How does an antibody grip a surface where greasy and charged side chains sit side by side? The target, a carrier domain-containing protein from Eubacteriales, presents a helix that mixes Ile42, Val45 and Leu46 with Glu40, Glu43 and Lys49, near a strand running from Lys61 to Ser63. A binder has to cover the nonpolar groups without stranding the charges away from water.

Target sequence: MSTYSELKIIKATLIDLGIESDKIKESAKVHSDLGLDSSEIIEVVLALKNAFDFDVSLLYKISNDITLGEICQLVNSKGSAK

Starting antibody Fv: VH: QVQLQESGPGLVKPSETLSLTCTVSGGSVNDKHAFWGWIRQPPGKGLEWIGSITRMRRPLYNPSLKSRVTISVDTSKNQFSLKMNSMTAADTAVYYCARGNPDIDDDDYIYLTMVIYYWGQGTLVTVSS VL: QSALTQPPSVSGAPGQRVAISCTGSSALIDDGGDLHWYQQLPRTAPKLLIYGNDKRRSGVPDRFSGSQSGTSASLVITGLQPEDEADYFCQSSEVSLLEQVFGTGTKVTVL

Folding the sequences together gives this model.
Amino acid sequence: MSTYSELKIIKATLIDLGIESDKIKESAKVHSDLGLDSSEIIEVVLALKNAFDFDVSLLYKISNDITLGEICQLVNSKGSAK
Amino acid sequence: QVQLQESGPGLVKPSETLSLTCTVSGGSVNDKHAFWGWIRQPPGKGLEWIGSITRMRRPLYNPSLKSRVTISVDTSKNQFSLKMNSMTAADTAVYYCARGNPDIDDDDYIYLTMVIYYWGQGTLVTVSS
Amino acid sequence: QSALTQPPSVSGAPGQRVAISCTGSSALIDDGGDLHWYQQLPRTAPKLLIYGNDKRRSGVPDRFSGSQSGTSASLVITGLQPEDEADYFCQSSEVSLLEQVFGTGTKVTVL
């Protein structure tokens, strides 16, 4: 179960990238549902790193069709408050 | 096709701030796939990544330099810049601007690395009194 | 921080094969990792040769090839030519900070 804070950061980033807000939910897959490429996923990772102090290596080599909820869980399970 | 050209002073006094600009032609600093970066090479030595900036203006800096480095983008001039404070003799190097892209690799995984496709010619910056 | 280690120099006669190793920690190179190679001719900027471990940039001769296994990567030059005399650098990302790290560099000398 992801936290509200991580998904809020992801949603803001994806809206800035032009993704429709009604597509942005925990079950959405980054490639097949949202059409994100690697450069766009890097933007999401950097937004999360700026907001939460976590080990980015959890996201360095990720499944090309990871869900937003899974990203949130990785950040939340290994993150440190900053 | 994309061409990069560094500009700025070749001589900087100790403790002063280095300011370099990279002019981009044959492409746009707003290209969605591009990372814009700076790399330096002390004379006779290897390459050191200074930092990069994404199209959404998210900088990444070499941790050893982070406290004194700023990278910025000027969309109206199609340029990006390096500012490095508190220069010392150890900072004498050839400074390269660069364009990279993430590696869009295979069907199963996304890699979060920067492939540097385009390099500027480099400009020698000497730190001397 | 973390280092990508290369031999300082390798040499070969024209027509021979040379190999340049690049080794590092699993944070820089792992099985299935993503490693790139650059050639730097004397007093020039580096240029990309190989990306993604083994893919040649357009225009790079097929006598240049790359491979990766475990925490080690290799650039191989077959049919060595005088114009191949240059410095060669590997590059990867330090995974915890997305930091870009270059190898220590290898000078190739053509005898």

All structures and binding effects here are computed, not measured. Residues are numbered sequentially along each chain, and each mutant is built on and compared with the best design so far, initially the starting Fv.

What happens on changing light-chain Val95 to Leu? The valine rests against target Ser57 and Tyr60 and shares a backbone hydrogen bond with Ser57.

Prediction: The change is computed to be neutral and is not kept. Leucine touches both residues but loses the hydrogen bond, and its extra carbon seems to add little.

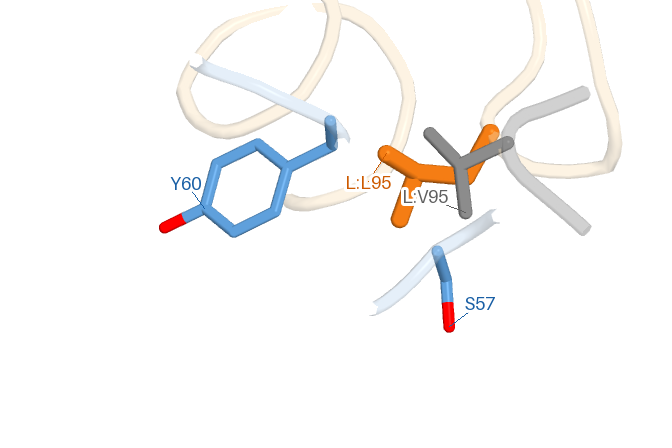
Light-chain Val95 to Leu beside target Ser57 and Tyr60, with the old side chain gray, the new one orange and the target's residues blue. Here and below, any dashes link polar atoms that lie close in one sampled model; the description keeps to bonds found in a majority of the models.

What about heavy-chain Phe35 to Pro and Asp107 to Tyr, with light-chain Asp31 to Glu? Phe35 lies against target Ile42, Asp107 makes a backbone hydrogen bond to target Asn64, and Asp31 grazes target Lys61.

Prediction: This mutant is computed to be unfavorable, and no reliable bound arrangement emerges. Proline could remove cover from Ile42 and distort its own loop, but the three effects cannot be separated.

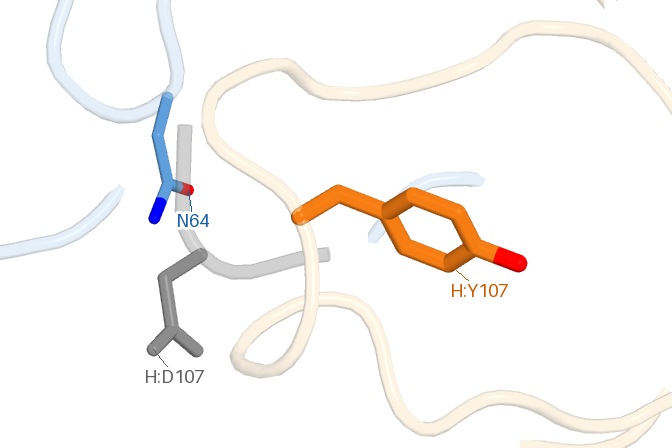
Heavy-chain Asp107 to Tyr, with target Asn64.

How do heavy-chain Met56 to Leu and Ile110 to Phe fare together? Met56 contacts target Asp16, Leu17 and Glu43. Ile110 contacts target Ser38, Ile41 and Asn64 and pairs its backbone with Ile62.

Prediction: The pair is computed to be favorable and becomes the best design so far. Leu56 keeps methionine's contacts, including a backbone hydrogen bond to Glu43, while Phe110 keeps isoleucine's and also reaches target Asp37. The ring may fill its space more completely, though either change could be responsible.

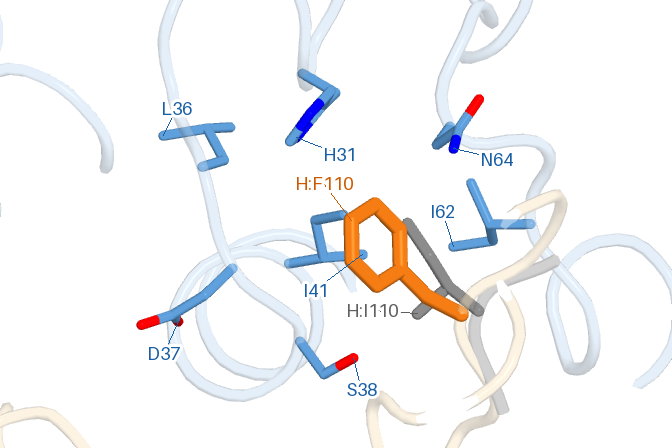
Heavy-chain Ile110 to Phe among target His31, Leu36, Asp37, Ser38, Ile41, Ile62 and Asn64.

What follows from heavy-chain Leu112 to Phe? The leucine sits among target Ile42, Val45, Leu59 and Tyr60, with a backbone hydrogen bond to Tyr60.

Prediction: The computed effect is neutral, so leucine stays. The ring adds target Ile41 to its neighbors but gives up the hydrogen bond, and the two may offset each other.

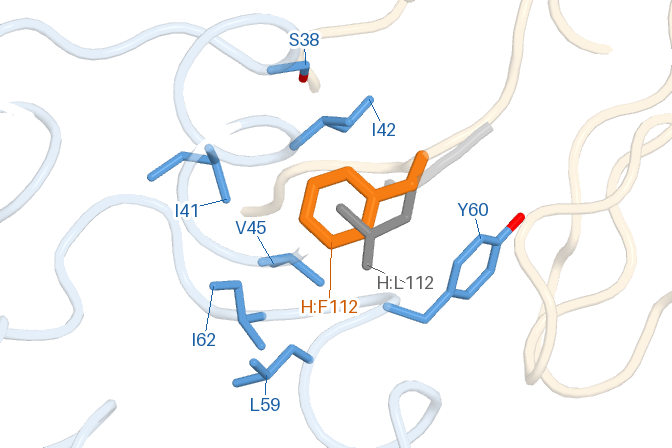
Heavy-chain Leu112 to Phe near target Ile41, Ile42, Val45, Leu59 and Tyr60.

What if heavy-chain Leu56 goes to Lys, heavy-chain Asp107 to His and light-chain Val95 to Trp? Leu56 touches target Asp16, Leu17 and Glu43, Asp107 bonds to target Asn64, and Val95 touches target Ser57 and Tyr60.

Prediction: The combination is computed to be strongly unfavorable, and the complex cannot be modelled with confidence. Despite the nearby acids, lysine may be a poor neighbor for Leu17, but the other changes could also be at fault.

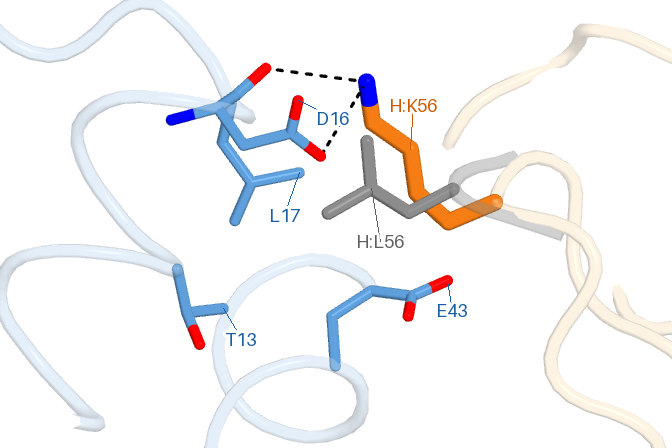
Heavy-chain Leu56 to Lys, with target Thr13, Asp16, Leu17 and Glu43.

What comes of light-chain Asp30 to Val and Gly33 to Trp? Both original residues only brush target Tyr60.

Prediction: Computed binding is about the same, and neither change is retained. Trp33 settles against Tyr60, while Val30 finds no lasting partner. Extra cover at this edge apparently counts for little.

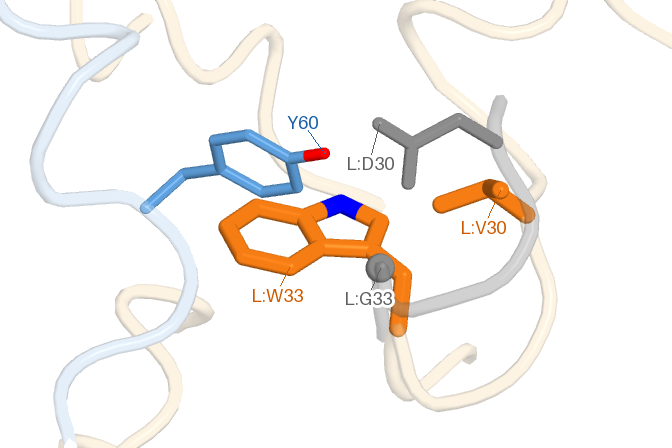
Light-chain Gly33 to Trp and Asp30 to Val, with target Tyr60.

How does heavy-chain Tyr111 to Ile do? The tyrosine lies against target Tyr60 and Lys61.

Prediction: This single change is computed to be favorable and is carried forward. Isoleucine touches the same residues, and the adjacent heavy-chain Phe110 now reaches target Leu36. Side chains branched at the beta carbon favor an extended backbone, so isoleucine may steady this stretch of CDR-H3 along the target's strand.

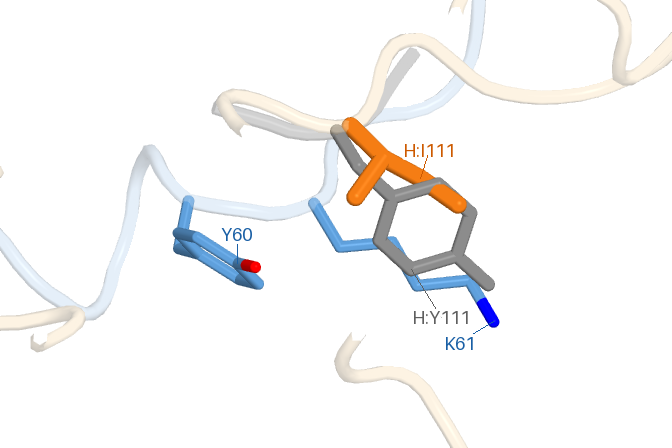
Heavy-chain Tyr111 to Ile beside target Tyr60 and Lys61.

What is the effect of heavy-chain Arg58 to Asn? The arginine forms a salt bridge with target Glu43 and lies across Leu46 and Ala47.

Prediction: Asparagine is computed to be unfavorable. It hydrogen-bonds to Glu43 and still touches Leu46, but loses Ala47. A short polar side chain probably covers this helix face poorly, with no charge pairing to compensate.

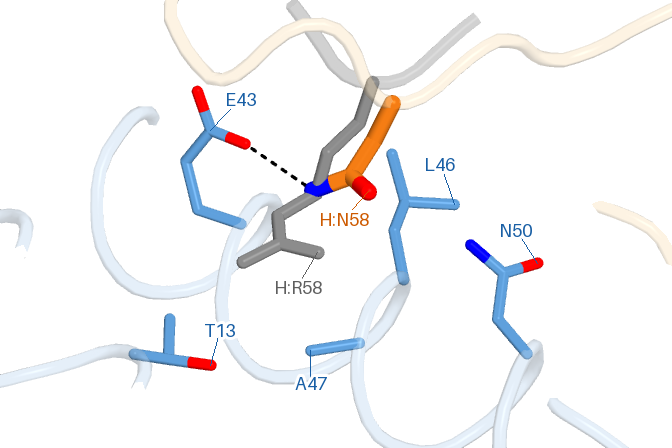
Heavy-chain Arg58 to Asn near target Glu43, Leu46, Ala47 and Asn50.

And heavy-chain Leu56 to Trp? The leucine nestles against target Asp16, Leu17 and Glu43, with a backbone hydrogen bond to Glu43.

Prediction: On its own, this change is computed to be strongly unfavorable, leaving no dependable model of the complex. A space that accepts methionine or leucine is probably too tight for a rigid double ring.

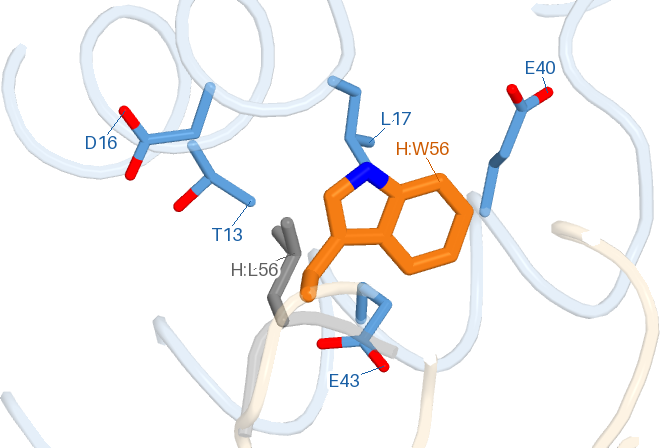
Heavy-chain Leu56 to Trp, with target Thr13, Asp16, Leu17, Glu40 and Glu43.

What results from heavy-chain Arg55 to His, Leu60 to Asp and Asp108 to Asn? Arg55 and Asp108 make backbone hydrogen bonds to target Glu43 and Asn64 respectively, and Leu60 touches target Leu46.

Prediction: Together they are computed to be unfavorable. Both hydrogen bonds survive, and Asp60 trades Leu46 for a salt bridge with target Lys49. Nonpolar contacts shift elsewhere, with heavy-chain Arg58 leaving target Ala47, but no single cause stands out.

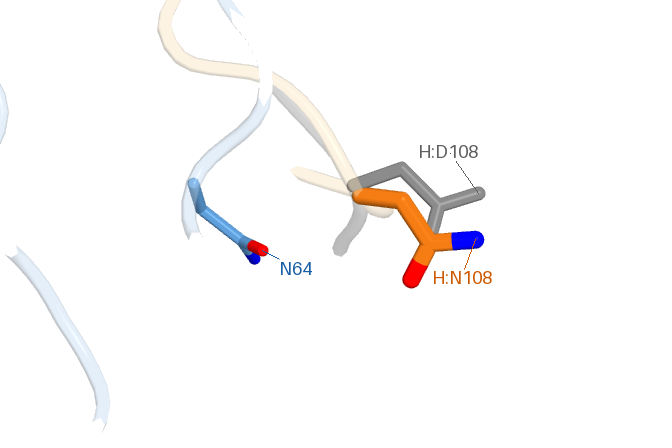
Heavy-chain Asp108 to Asn beside target Asn64.

How about heavy-chain Arg58 to Ile, Leu60 to Asp and Pro102 to Phe? Arg58 pairs with target Glu43 and covers Leu46 and Ala47, Leu60 touches target Leu46, and Pro102 meets target Ser38, Ser39 and Ile42.

Prediction: The trio is computed to be favorable and becomes the best design so far. Ile58 lies against Glu43, Leu46 and Ala47, Asp60 pairs with target Lys49 while still touching Leu46, and Phe102 contacts only Ile42. New backbone hydrogen bonds reach target Lys49, Asn50 and Ser57. The credit cannot be divided, but the Glu43 salt bridge appears dispensable in this combination, which suggests that asparagine's weakness at heavy-chain 58 lies in poor nonpolar cover.

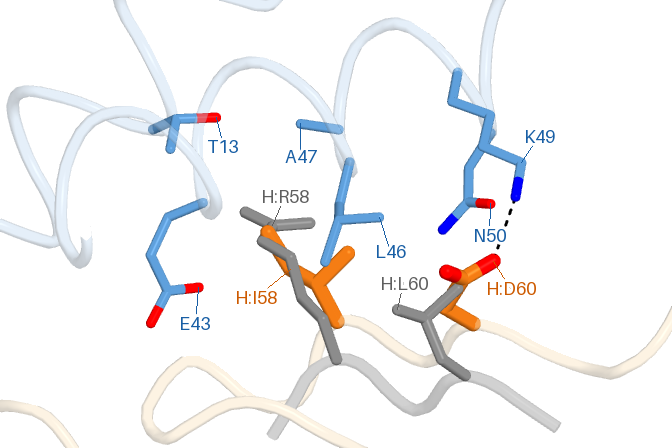
Heavy-chain Arg58 to Ile and Leu60 to Asp near target Glu43, Leu46, Ala47, Lys49 and Asn50.

What do heavy-chain Ile104 to Val and Leu112 to Phe do alongside light-chain Leu97 to Thr? Ile104 skims target Ser38. Leu112 contacts target Ile41, Ile42 and Val45 and bonds to the Tyr60 backbone, and Leu97 makes a backbone hydrogen bond to target Lys49.

Prediction: The set is computed to be neutral and is left behind. Val104 and Thr97 reproduce the old contacts. Phe112 gains target Leu59 and Ile62 but again forfeits its hydrogen bond.

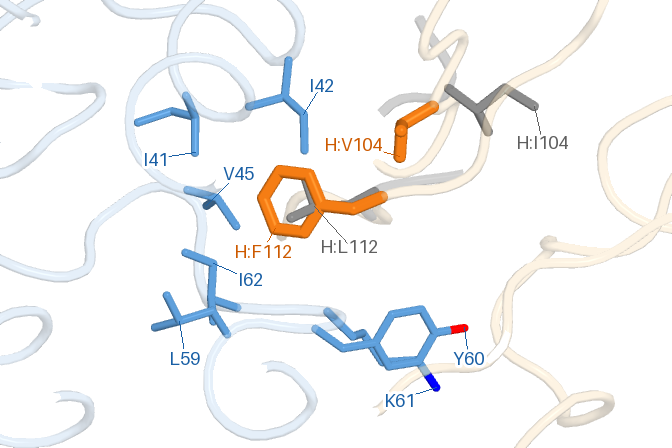
Heavy-chain Leu112 to Phe and Ile104 to Val, with target Ile41, Ile42, Val45, Leu59, Tyr60 and Ile62.

What happens with just heavy-chain Arg55 to His and Asp108 to Asn? Arg55 now only grazes target Leu17 and Glu43, and Asp108 pairs its backbone with target Asn64.

Prediction: The mutant is computed to be unfavorable. His55 hydrogen-bonds to Glu43 and Asn108 keeps the pairing, but heavy-chain Leu56 and Leu112 lose their backbone bonds to target Glu43 and Tyr60. Histidine may unsettle its loop, or arginine's charge may matter near this acidic surface, though neither change is tested alone.

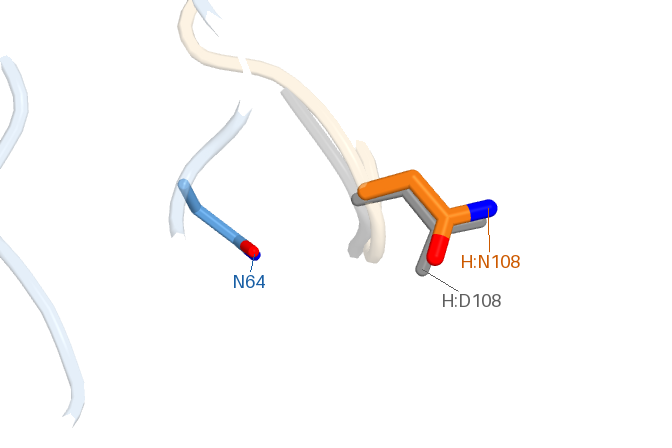
Heavy-chain Asp108 to Asn, with target Asn64.

How does heavy-chain Leu112 to Phe fare by itself in the current design? The leucine touches target Ile41, Ile42, Val45 and Tyr60, and bonds to the Tyr60 backbone.

Prediction: Once more the computed result is neutral, and leucine remains. Phenylalanine reaches target Leu59 but drops Ile41 and the hydrogen bond. This nonpolar patch seems to accept a ring without rewarding it.

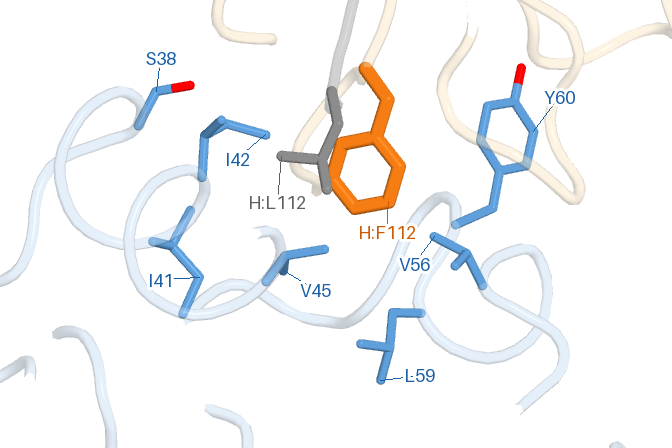
Heavy-chain Leu112 to Phe among target Ile41, Ile42, Val45, Val56, Leu59 and Tyr60.

What about heavy-chain Leu56 to Tyr, Phe102 to Tyr and Ile104 to Val? Leu56 contacts target Asp16, Leu17 and Glu43, Phe102 rests on target Ile42, and Ile104 brushes target Ser38.

Prediction: These changes are computed to be strongly unfavorable. Tyr56 loses Leu17 and the backbone bond to Glu43, Tyr102 adds target Ser39, and Val104 has no consistent contact. Given the tryptophan result, the ring at 56 is the likeliest cause, although Tyr102 may contribute.

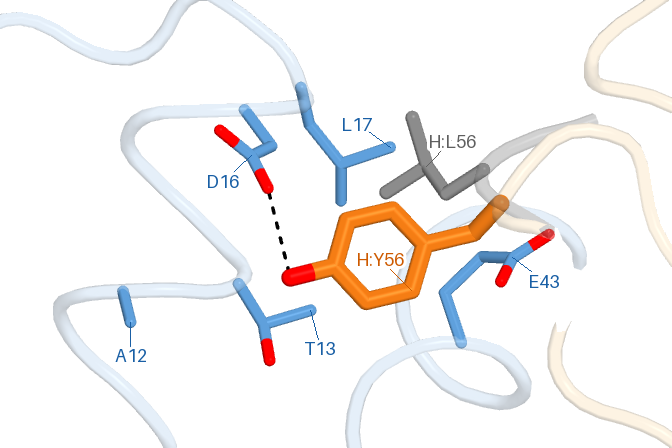
Heavy-chain Leu56 to Tyr near target Ala12, Thr13, Asp16, Leu17 and Glu43.

What follows from heavy-chain Asp108 to Asn with light-chain Leu97 to Thr? These positions make backbone hydrogen bonds to target Asn64 and Lys49 respectively.

Prediction: The pair is computed to be neutral and is not adopted. Heavy-chain Ile111 slips off target Tyr60 and Lys61, but both bonds persist, plausibly because they depend little on the side chains.

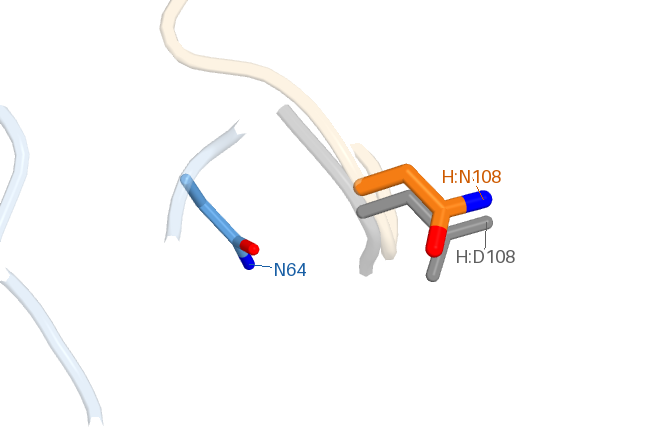
Heavy-chain Asp108 to Asn next to target Asn64.

And heavy-chain Pro59 to Thr with Asp108 to Asn? Pro59 makes a backbone hydrogen bond to target Asn50, and Asp108 to target Asn64.

Prediction: Computed binding hardly moves, so the best design so far stands. Both bonds remain. With Asn108 tolerated in two mutants, His55 becomes the likelier cause of the earlier setbacks that included both.

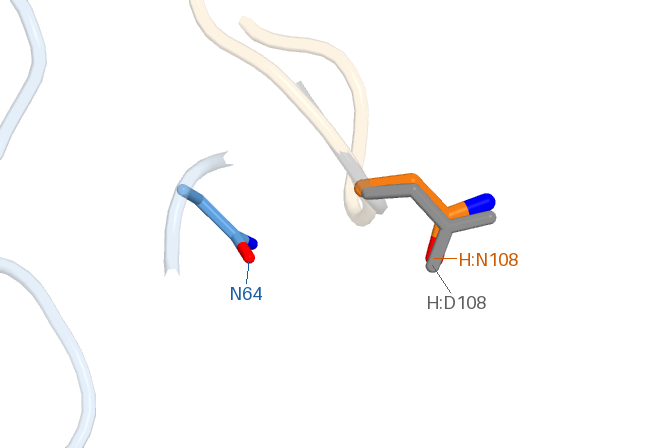
Heavy-chain Asp108 to Asn and target Asn64.

What comes of heavy-chain Asp107 to Gln and Asp108 to Thr, with light-chain Val95 to Asn? Both aspartates make backbone hydrogen bonds to target Asn64. Val95 touches target Ser57 and Tyr60 and bonds to the Ser57 backbone.

Prediction: This mutant is computed to be neutral and is not kept. Gln107 only skims target Ser38, Thr108 has no stable contact, and Asn95 holds Ser57 but releases Tyr60. New contacts elsewhere, including a backbone bond from light-chain Ser96 to target Val56, may compensate.

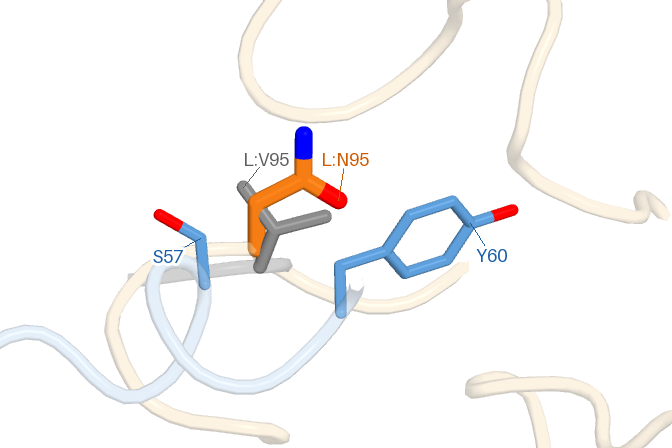
Light-chain Val95 to Asn beside target Ser57 and Tyr60.

The best design overall carries heavy-chain Met56 to Leu, Arg58 to Ile, Leu60 to Asp, Pro102 to Phe, Ile110 to Phe and Tyr111 to Ile, with the light chain unchanged. It is computed to be far more favorable than the start, with moderate confidence in the modelled interface.

Final sequence: VH: QVQLQESGPGLVKPSETLSLTCTVSGGSVNDKHAFWGWIRQPPGKGLEWIGSITRLRIPDYNPSLKSRVTISVDTSKNQFSLKMNSMTAADTAVYYCARGNFDIDDDDYFILTMVIYYWGQGTLVTVSS VL: QSALTQPPSVSGAPGQRVAISCTGSSALIDDGGDLHWYQQLPRTAPKLLIYGNDKRRSGVPDRFSGSQSGTSASLVITGLQPEDEADYFCQSSEVSLLEQVFGTGTKVTVL

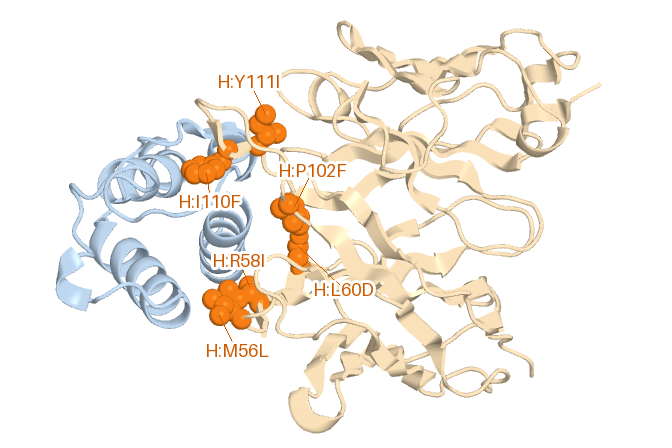
The whole final complex, with the target pale blue, the binder pale orange and side chains that differ from the start as orange spheres.

So what does this target want from a binder? The predictions favor a nonpolar CDR-H3 stretch whose backbone pairs with target Tyr60 and Ile62. That means heavy-chain Phe110 against target Leu36 and Ile41, isoleucine over tyrosine at heavy-chain 111, and leucine or phenylalanine at heavy-chain 112 against target Ile42 and Val45. Along the helix, they favor heavy-chain Ile58 over target Leu46 and Ala47, Asp60 paired with target Lys49, and Phe102 on target Ile42, though only as a set. Heavy-chain 56 suits a moderately sized aliphatic side chain against target Leu17.

The computed results argue against tryptophan at heavy-chain 56 and asparagine at heavy-chain 58, and less directly against tyrosine or lysine at heavy-chain 56 and histidine at heavy-chain 55. Positions that bond through the backbone, such as heavy-chain 59 and 108 and light-chain 97, tolerate the small polar replacements tried but show no predicted gain.